Designing an antibody around a helical glutamate

A glutamate on one of the target's helices marks this site. It has a second glutamate right beside it, a lysine about two turns back, and loops nearby that mix charged and nonpolar side chains. The target is a CGGC domain-containing protein, possibly just one domain of it, and the binder is an antibody Fv. Nothing here comes from a binding experiment: every structure and outcome is a prediction.

Target sequence: MPKVLIIACGSYADNQFGCPGDWKCLTGAVEKRGPFANYDDDVKVIGFLKCKCPGRSLIGNIKATKAKVDFDVIHISNCMAKAEPTCKNHDLEKLPAQIEEAIGVKVVVGTHDFG

Starting antibody: VH: DVQLQESGPSLVKPSQTLSLTCSVTGDSITSLNWSWIRKFPGNRLEYMGYVGSDGDVVYNPSLKSRISITRDTSKNQYYLDLNSVTTEDTATYYCANSGGEYWGQGTLVTVSA VL: DIVLTQSPATLSVTPGNSVSLSCRASQSVSMALHWYQQKSHESPRLLIKYAAFKVSGIPSRFRGRGRGTRFRLSINSVETEDFGMYFCQQTKSSHKTFGGGTKLEIK

Residues are numbered sequentially along each chain, without an antibody numbering scheme. The glutamate in question is target E101, not to be confused with heavy-chain E101, which sits close to it and to target E100. At the start, heavy-chain L32, N33, N97 and G99 surround target E101, while heavy-chain D27 pairs with target K94. Light-chain Y50 and F53 cover the region around target K106, and light-chain K49 and R67 form salt bridges with target E100 and D72. Each mutant is built on the best design so far, the baseline, and compared with it.

1. With heavy-chain S31->D/N33->Y, computed binding goes up. Both positions are in CDR-H1. S31 only grazes target Q98, whereas the aspartate forms a salt bridge with target K94 and a backbone hydrogen bond with Q98. The tyrosine keeps the backbone hydrogen bond to target E101 and extends the packing to A102. Either the charge pairing or the broader surface could be responsible, and both mutations enter the baseline.

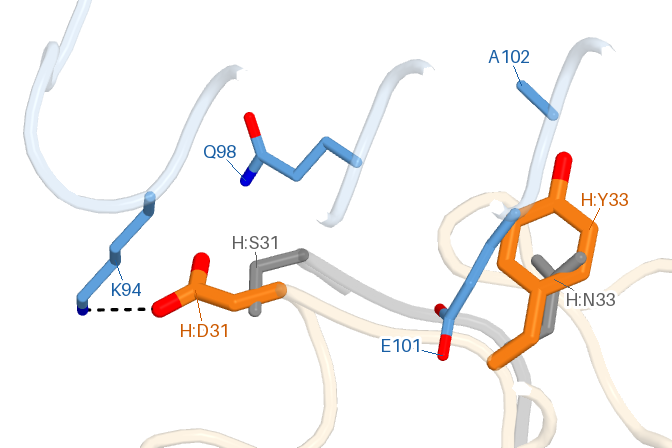
Heavy-chain S31->D/N33->Y beside target K94, Q98, E101 and A102, with old side chains in gray, new ones in orange and target residues in blue. Only one of the repeated predictions is pictured each time, with dashes for its possible hydrogen bonds; the discussion ignores those that don't recur across predictions.

2. Heavy-chain L32->M sends computed binding down. The leucine rests against target A97 and E101, but the methionine keeps only E101. Hydrogen bonds to that glutamate from heavy-chain N97, S98 and G99, in CDR-H3, also disappear. The flexible methionine seems to give up polar contacts and packing while offering nothing in return, and the baseline stands.

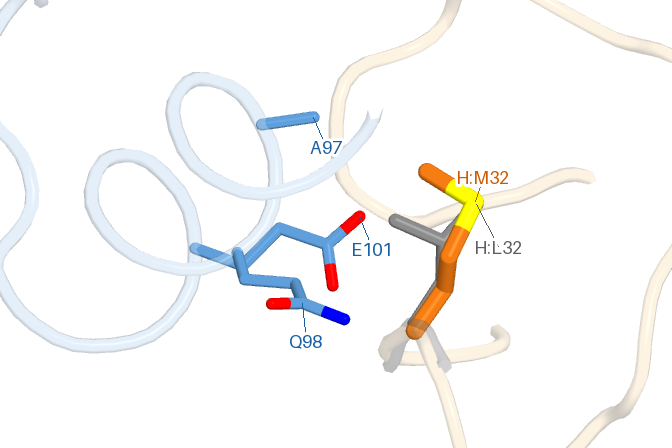
Heavy-chain L32->M with target A97, Q98 and E101.

3. Pairing heavy-chain Y33->D with light-chain F53->L makes computed binding go down sharply. The mutant has no reliable modelled pose, so we can only reason from the old contacts. Aspartate would bring a negative charge up to target E101, and leucine would remove the CDR-L2 ring that lies against target Y39, K106 and V108. Either could be costly, and neither is kept.

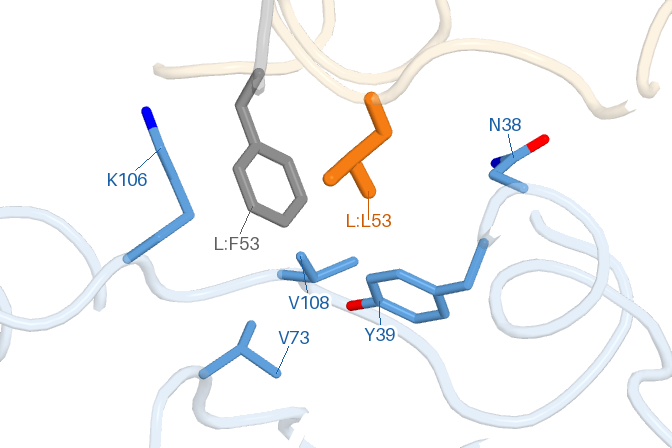
Light-chain F53->L near target Y39, K106 and V108.

4. For heavy-chain D31->E/light-chain Y50->S, computed binding goes far down, and the antibody cannot be placed with confidence. Glutamate preserves the charge that pairs with target K94 but holds it farther out. Serine is much too small to replace the CDR-L2 tyrosine's coverage of target E100, G104, V105 and K106. That looks like the bigger disruption, though this mutant cannot separate the two, and both are dropped.

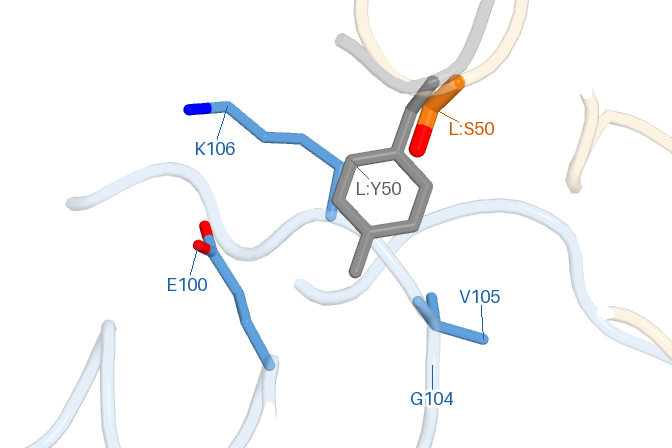
Light-chain Y50->S facing target E100, G104, V105 and K106.

5. Heavy-chain D27->Y/light-chain A32->L takes computed binding down steeply, leaving the binding mode uncertain. Tyrosine cannot reproduce the CDR-H1 aspartate's salt bridge with target K94. The alanine, in CDR-L1, just brushes target G104, and there may be no room for a leucine. Lost charge and crowding are both plausible causes, and the baseline is unchanged.

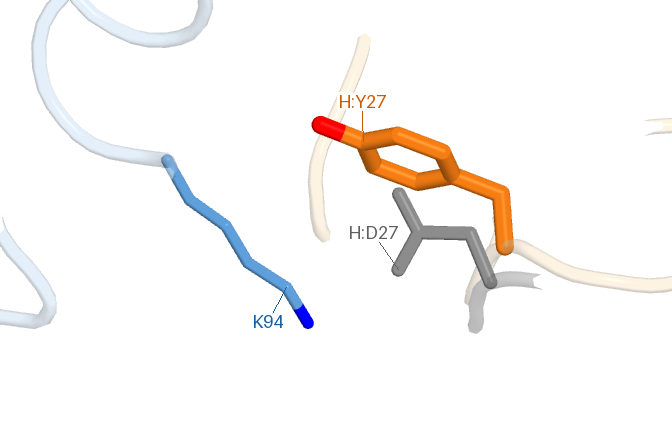
Heavy-chain D27->Y next to target K94.

6. After heavy-chain G99->L, computed binding goes down. The leucine gives CDR-H3 new packing against target A97, E100 and E101, but the glycine's backbone hydrogen bond to E101 is gone. So are the backbone bonds from heavy-chain S98 to target E101 and from heavy-chain D31 to target Q98. The added surface apparently does not pay for those bonds, so glycine stays.

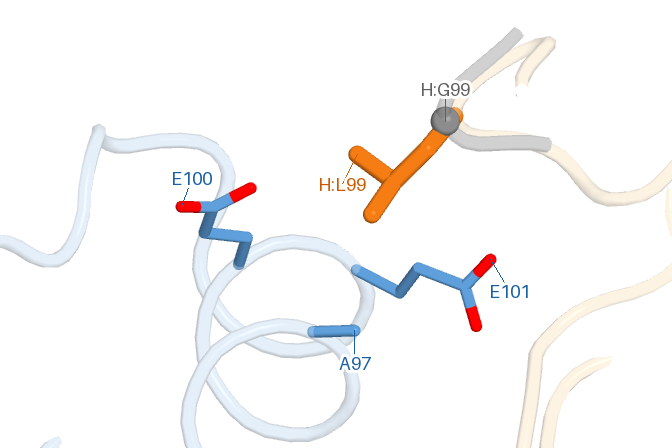
Heavy-chain G99->L against target A97, E100 and E101.

7. Heavy-chain S28->D/light-chain S30->K pushes computed binding up. In CDR-L1, the serine's hydrogen bond to target D72 gives way to a salt bridge between the lysine and target D70, a natural fit for this acidic loop. Heavy-chain position 28 has no lasting target contact as either residue. The lysine is the more visible explanation, although the aspartate could contribute indirectly, and both are carried forward.

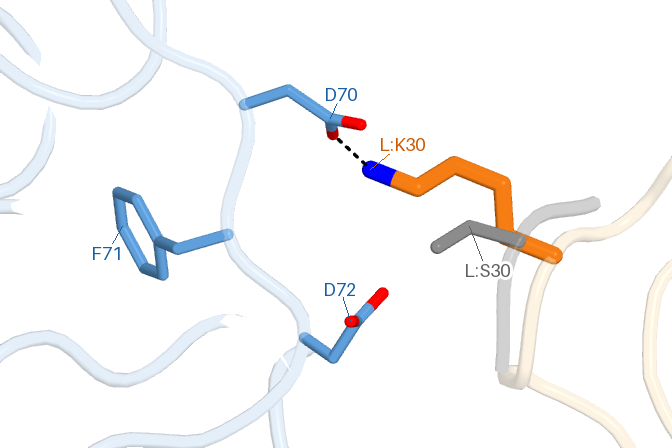
Light-chain S30->K beside target D70, F71 and D72.

8. With heavy-chain L32->H, computed binding goes up. Histidine gives up the leucine's contact with target A97, but it both packs against target E101 and hydrogen bonds to it. There are losses nearby: heavy-chain N97 and G99 no longer bond to that glutamate, and heavy-chain Y33 leaves target A102. Methionine brought similar losses, so the difference may be that histidine supplies a polar partner of its own for the glutamate. H32 joins the baseline.

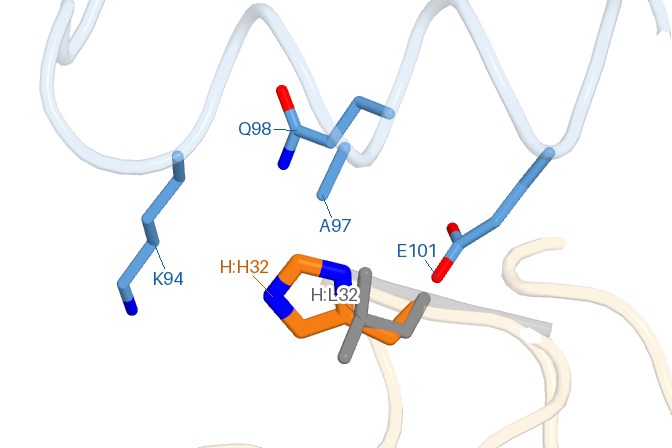
Heavy-chain L32->H among target K94, A97, Q98 and E101.

9. Heavy-chain Y33->N/light-chain Y50->W brings computed binding down. The restored asparagine keeps the packing and backbone hydrogen bond at target E101. Tryptophan still covers target G104, V105 and K106, and adds packing and a hydrogen bond at E100. However, light-chain F53 loses touch with target Y39 and V108. The larger ring may unsettle its neighbor, or the smaller asparagine may cost something, and both tyrosines are retained.

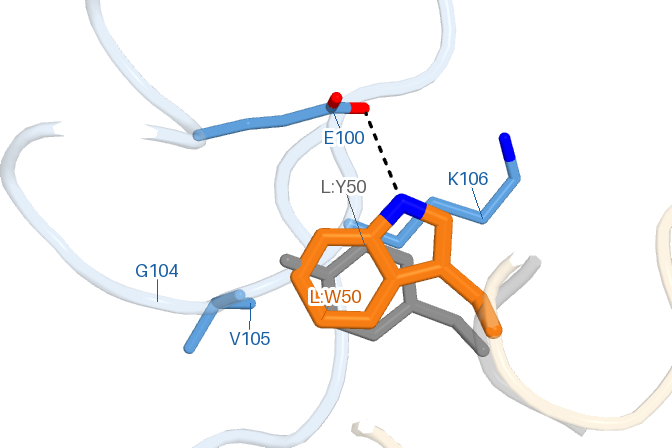
Light-chain Y50->W with target E100, G104, V105 and K106.

10. Heavy-chain G99->L, on the present baseline, leaves computed binding about level. The leucine again settles against target A97, E100 and E101, but this time the glycine has no steady contact to surrender. That may be why the earlier penalty is absent. The extra packing still brings no clear benefit, and the mutation is not adopted.

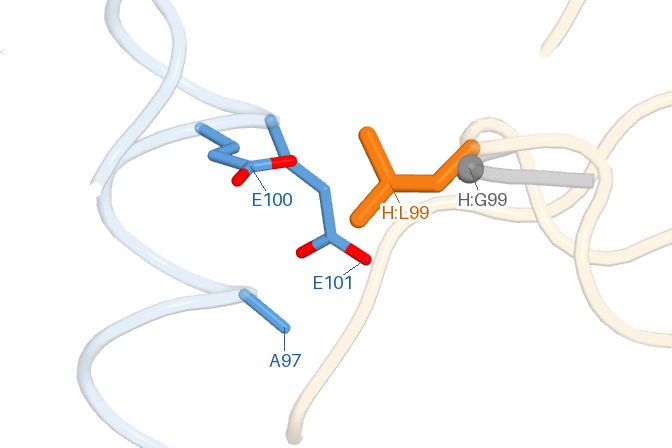
Heavy-chain G99->L in the H32 background, with target A97, E100 and E101.

11. With heavy-chain Y33->I/light-chain Y50->I, computed binding goes down a long way, and no dependable complex emerges. One tyrosine had been lying against target E101, the other across G104, V105 and K106. Isoleucine is hydrophobic, but its short, branched shape is probably a poor substitute for a flat ring. The loss cannot be assigned to one position, and both mutations are discarded.

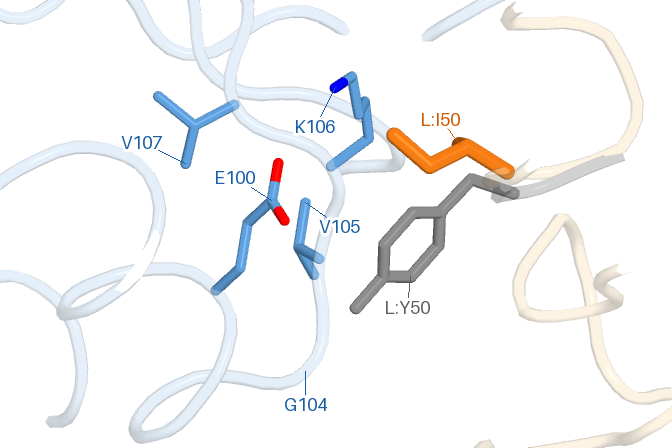
Light-chain Y50->I, laid onto the baseline's pose, near target E100, G104, V105 and K106.

12. Light-chain T91->S makes little difference to computed binding. Neither side chain at this CDR-L3 position holds a steady contact with the target, so removing a methyl group probably goes unnoticed at the interface. The baseline keeps its threonine.

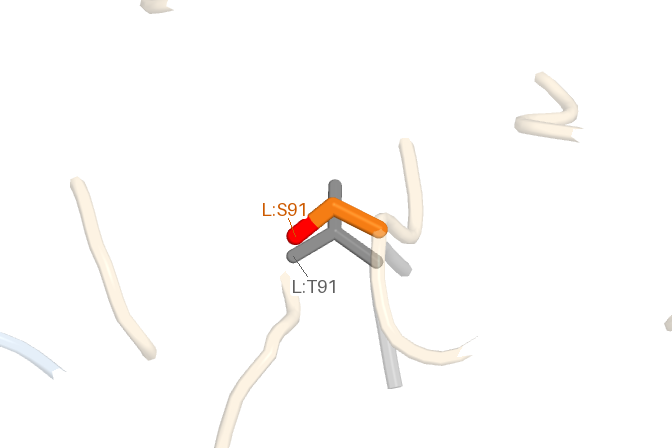
Light-chain T91->S, with no target residue near enough to be drawn.

13. For heavy-chain V57->T/G99->L, computed binding holds roughly steady. Position 57, in CDR-H2, makes no regular target contact before or after. The leucine packs as before on target A97, E100 and E101, and light-chain K49 picks up a contact with target K106. These additions yield no clear advantage, so neither mutation is carried on.

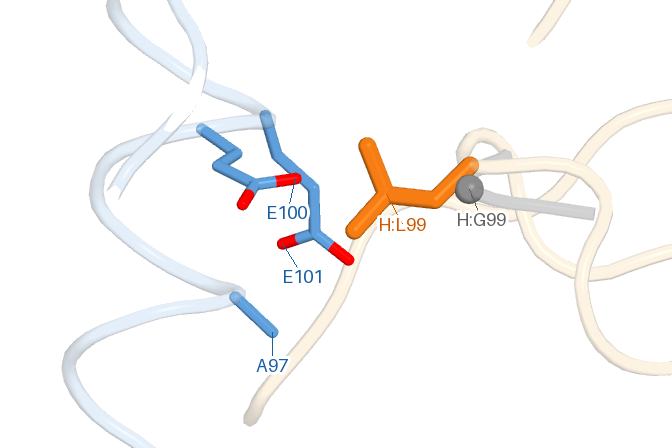
Heavy-chain G99->L from this double mutant, with target A97, E100 and E101.

14. Heavy-chain D27->H/Y33->W moves computed binding down. Histidine still touches target K94 but no longer forms the salt bridge. Tryptophan preserves the packing and backbone hydrogen bond at target E101 and also reaches A102. The missing charge pair is the likelier cause, although a cost from the bulkier ring cannot be excluded. The baseline stays as it is.

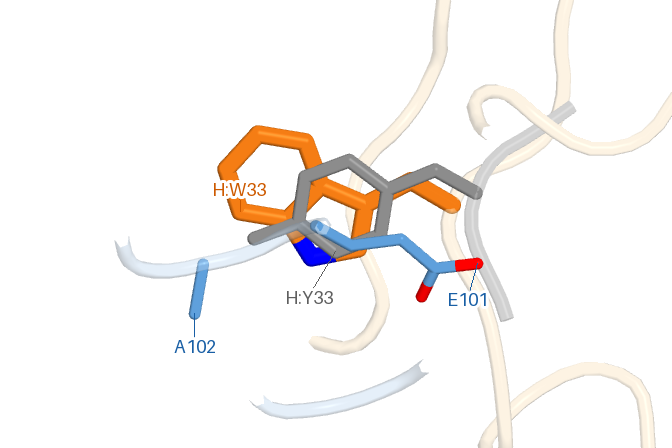
Heavy-chain Y33->W against target E101 and A102.

15. With heavy-chain S98->F, computed binding goes up. The CDR-H3 serine has no stable target contact in this baseline, while the phenylalanine packs against target E101. A glutamate has a nonpolar stem beneath its charged tip, and the ring may cover that stem while heavy-chain H32 supplies the hydrogen bond. This mutant becomes the baseline.

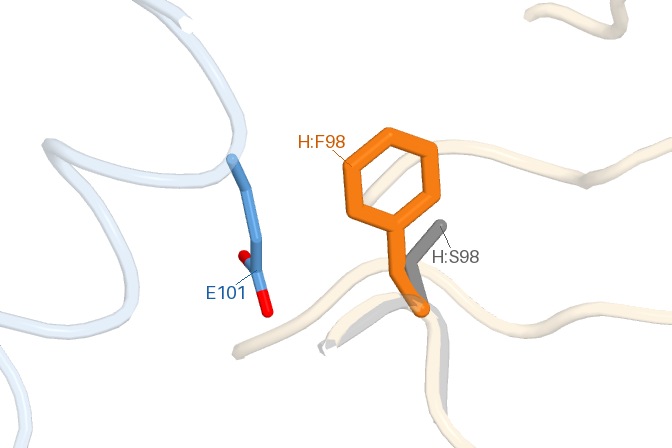
Heavy-chain S98->F beside target E101.

The best design overall carries heavy-chain S28->D/S31->D/L32->H/N33->Y/S98->F and light-chain S30->K. Its computed binding is far above that of the starting antibody, and its interface is predicted with confidence.

Final antibody: VH: DVQLQESGPSLVKPSQTLSLTCSVTGDDITDHYWSWIRKFPGNRLEYMGYVGSDGDVVYNPSLKSRISITRDTSKNQYYLDLNSVTTEDTATYYCANFGGEYWGQGTLVTVSA VL: DIVLTQSPATLSVTPGNSVSLSCRASQSVKMALHWYQQKSHESPRLLIKYAAFKVSGIPSRFRGRGRGTRFRLSINSVETEDFGMYFCQQTKSSHKTFGGGTKLEIK

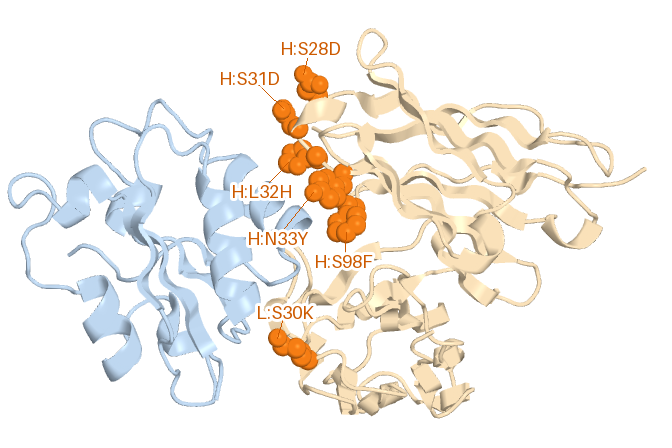
The whole final complex, with the target in pale blue, the antibody in pale orange and side chains that differ from the start as orange spheres.

So what does this target want? The predictions favor surrounding target E101 with rings and hydrogen bonds: histidine at heavy-chain 32, phenylalanine at 98 and tyrosine at 33. The first two have the clearest support, since each raises computed binding as a single mutation. Around that center they favor opposite charges, with heavy-chain D27 and D31 at target K94, and light-chain K30, K49 and R67 at target D70, E100 and D72, respectively. K49 and R67 are never varied, so their case rests on contacts alone. Across the patch around target K106, the preferred side chains are the aromatic light-chain Y50 and F53.

The predictions argue against methionine at heavy-chain 32 and against leucine at heavy-chain 99, which is neutral at best. With less certainty, because the evidence comes from paired mutations, they also disfavor removing the charge at heavy-chain 27, putting an acid at heavy-chain 33, enlarging light-chain A32, or trading the light-chain rings for smaller side chains.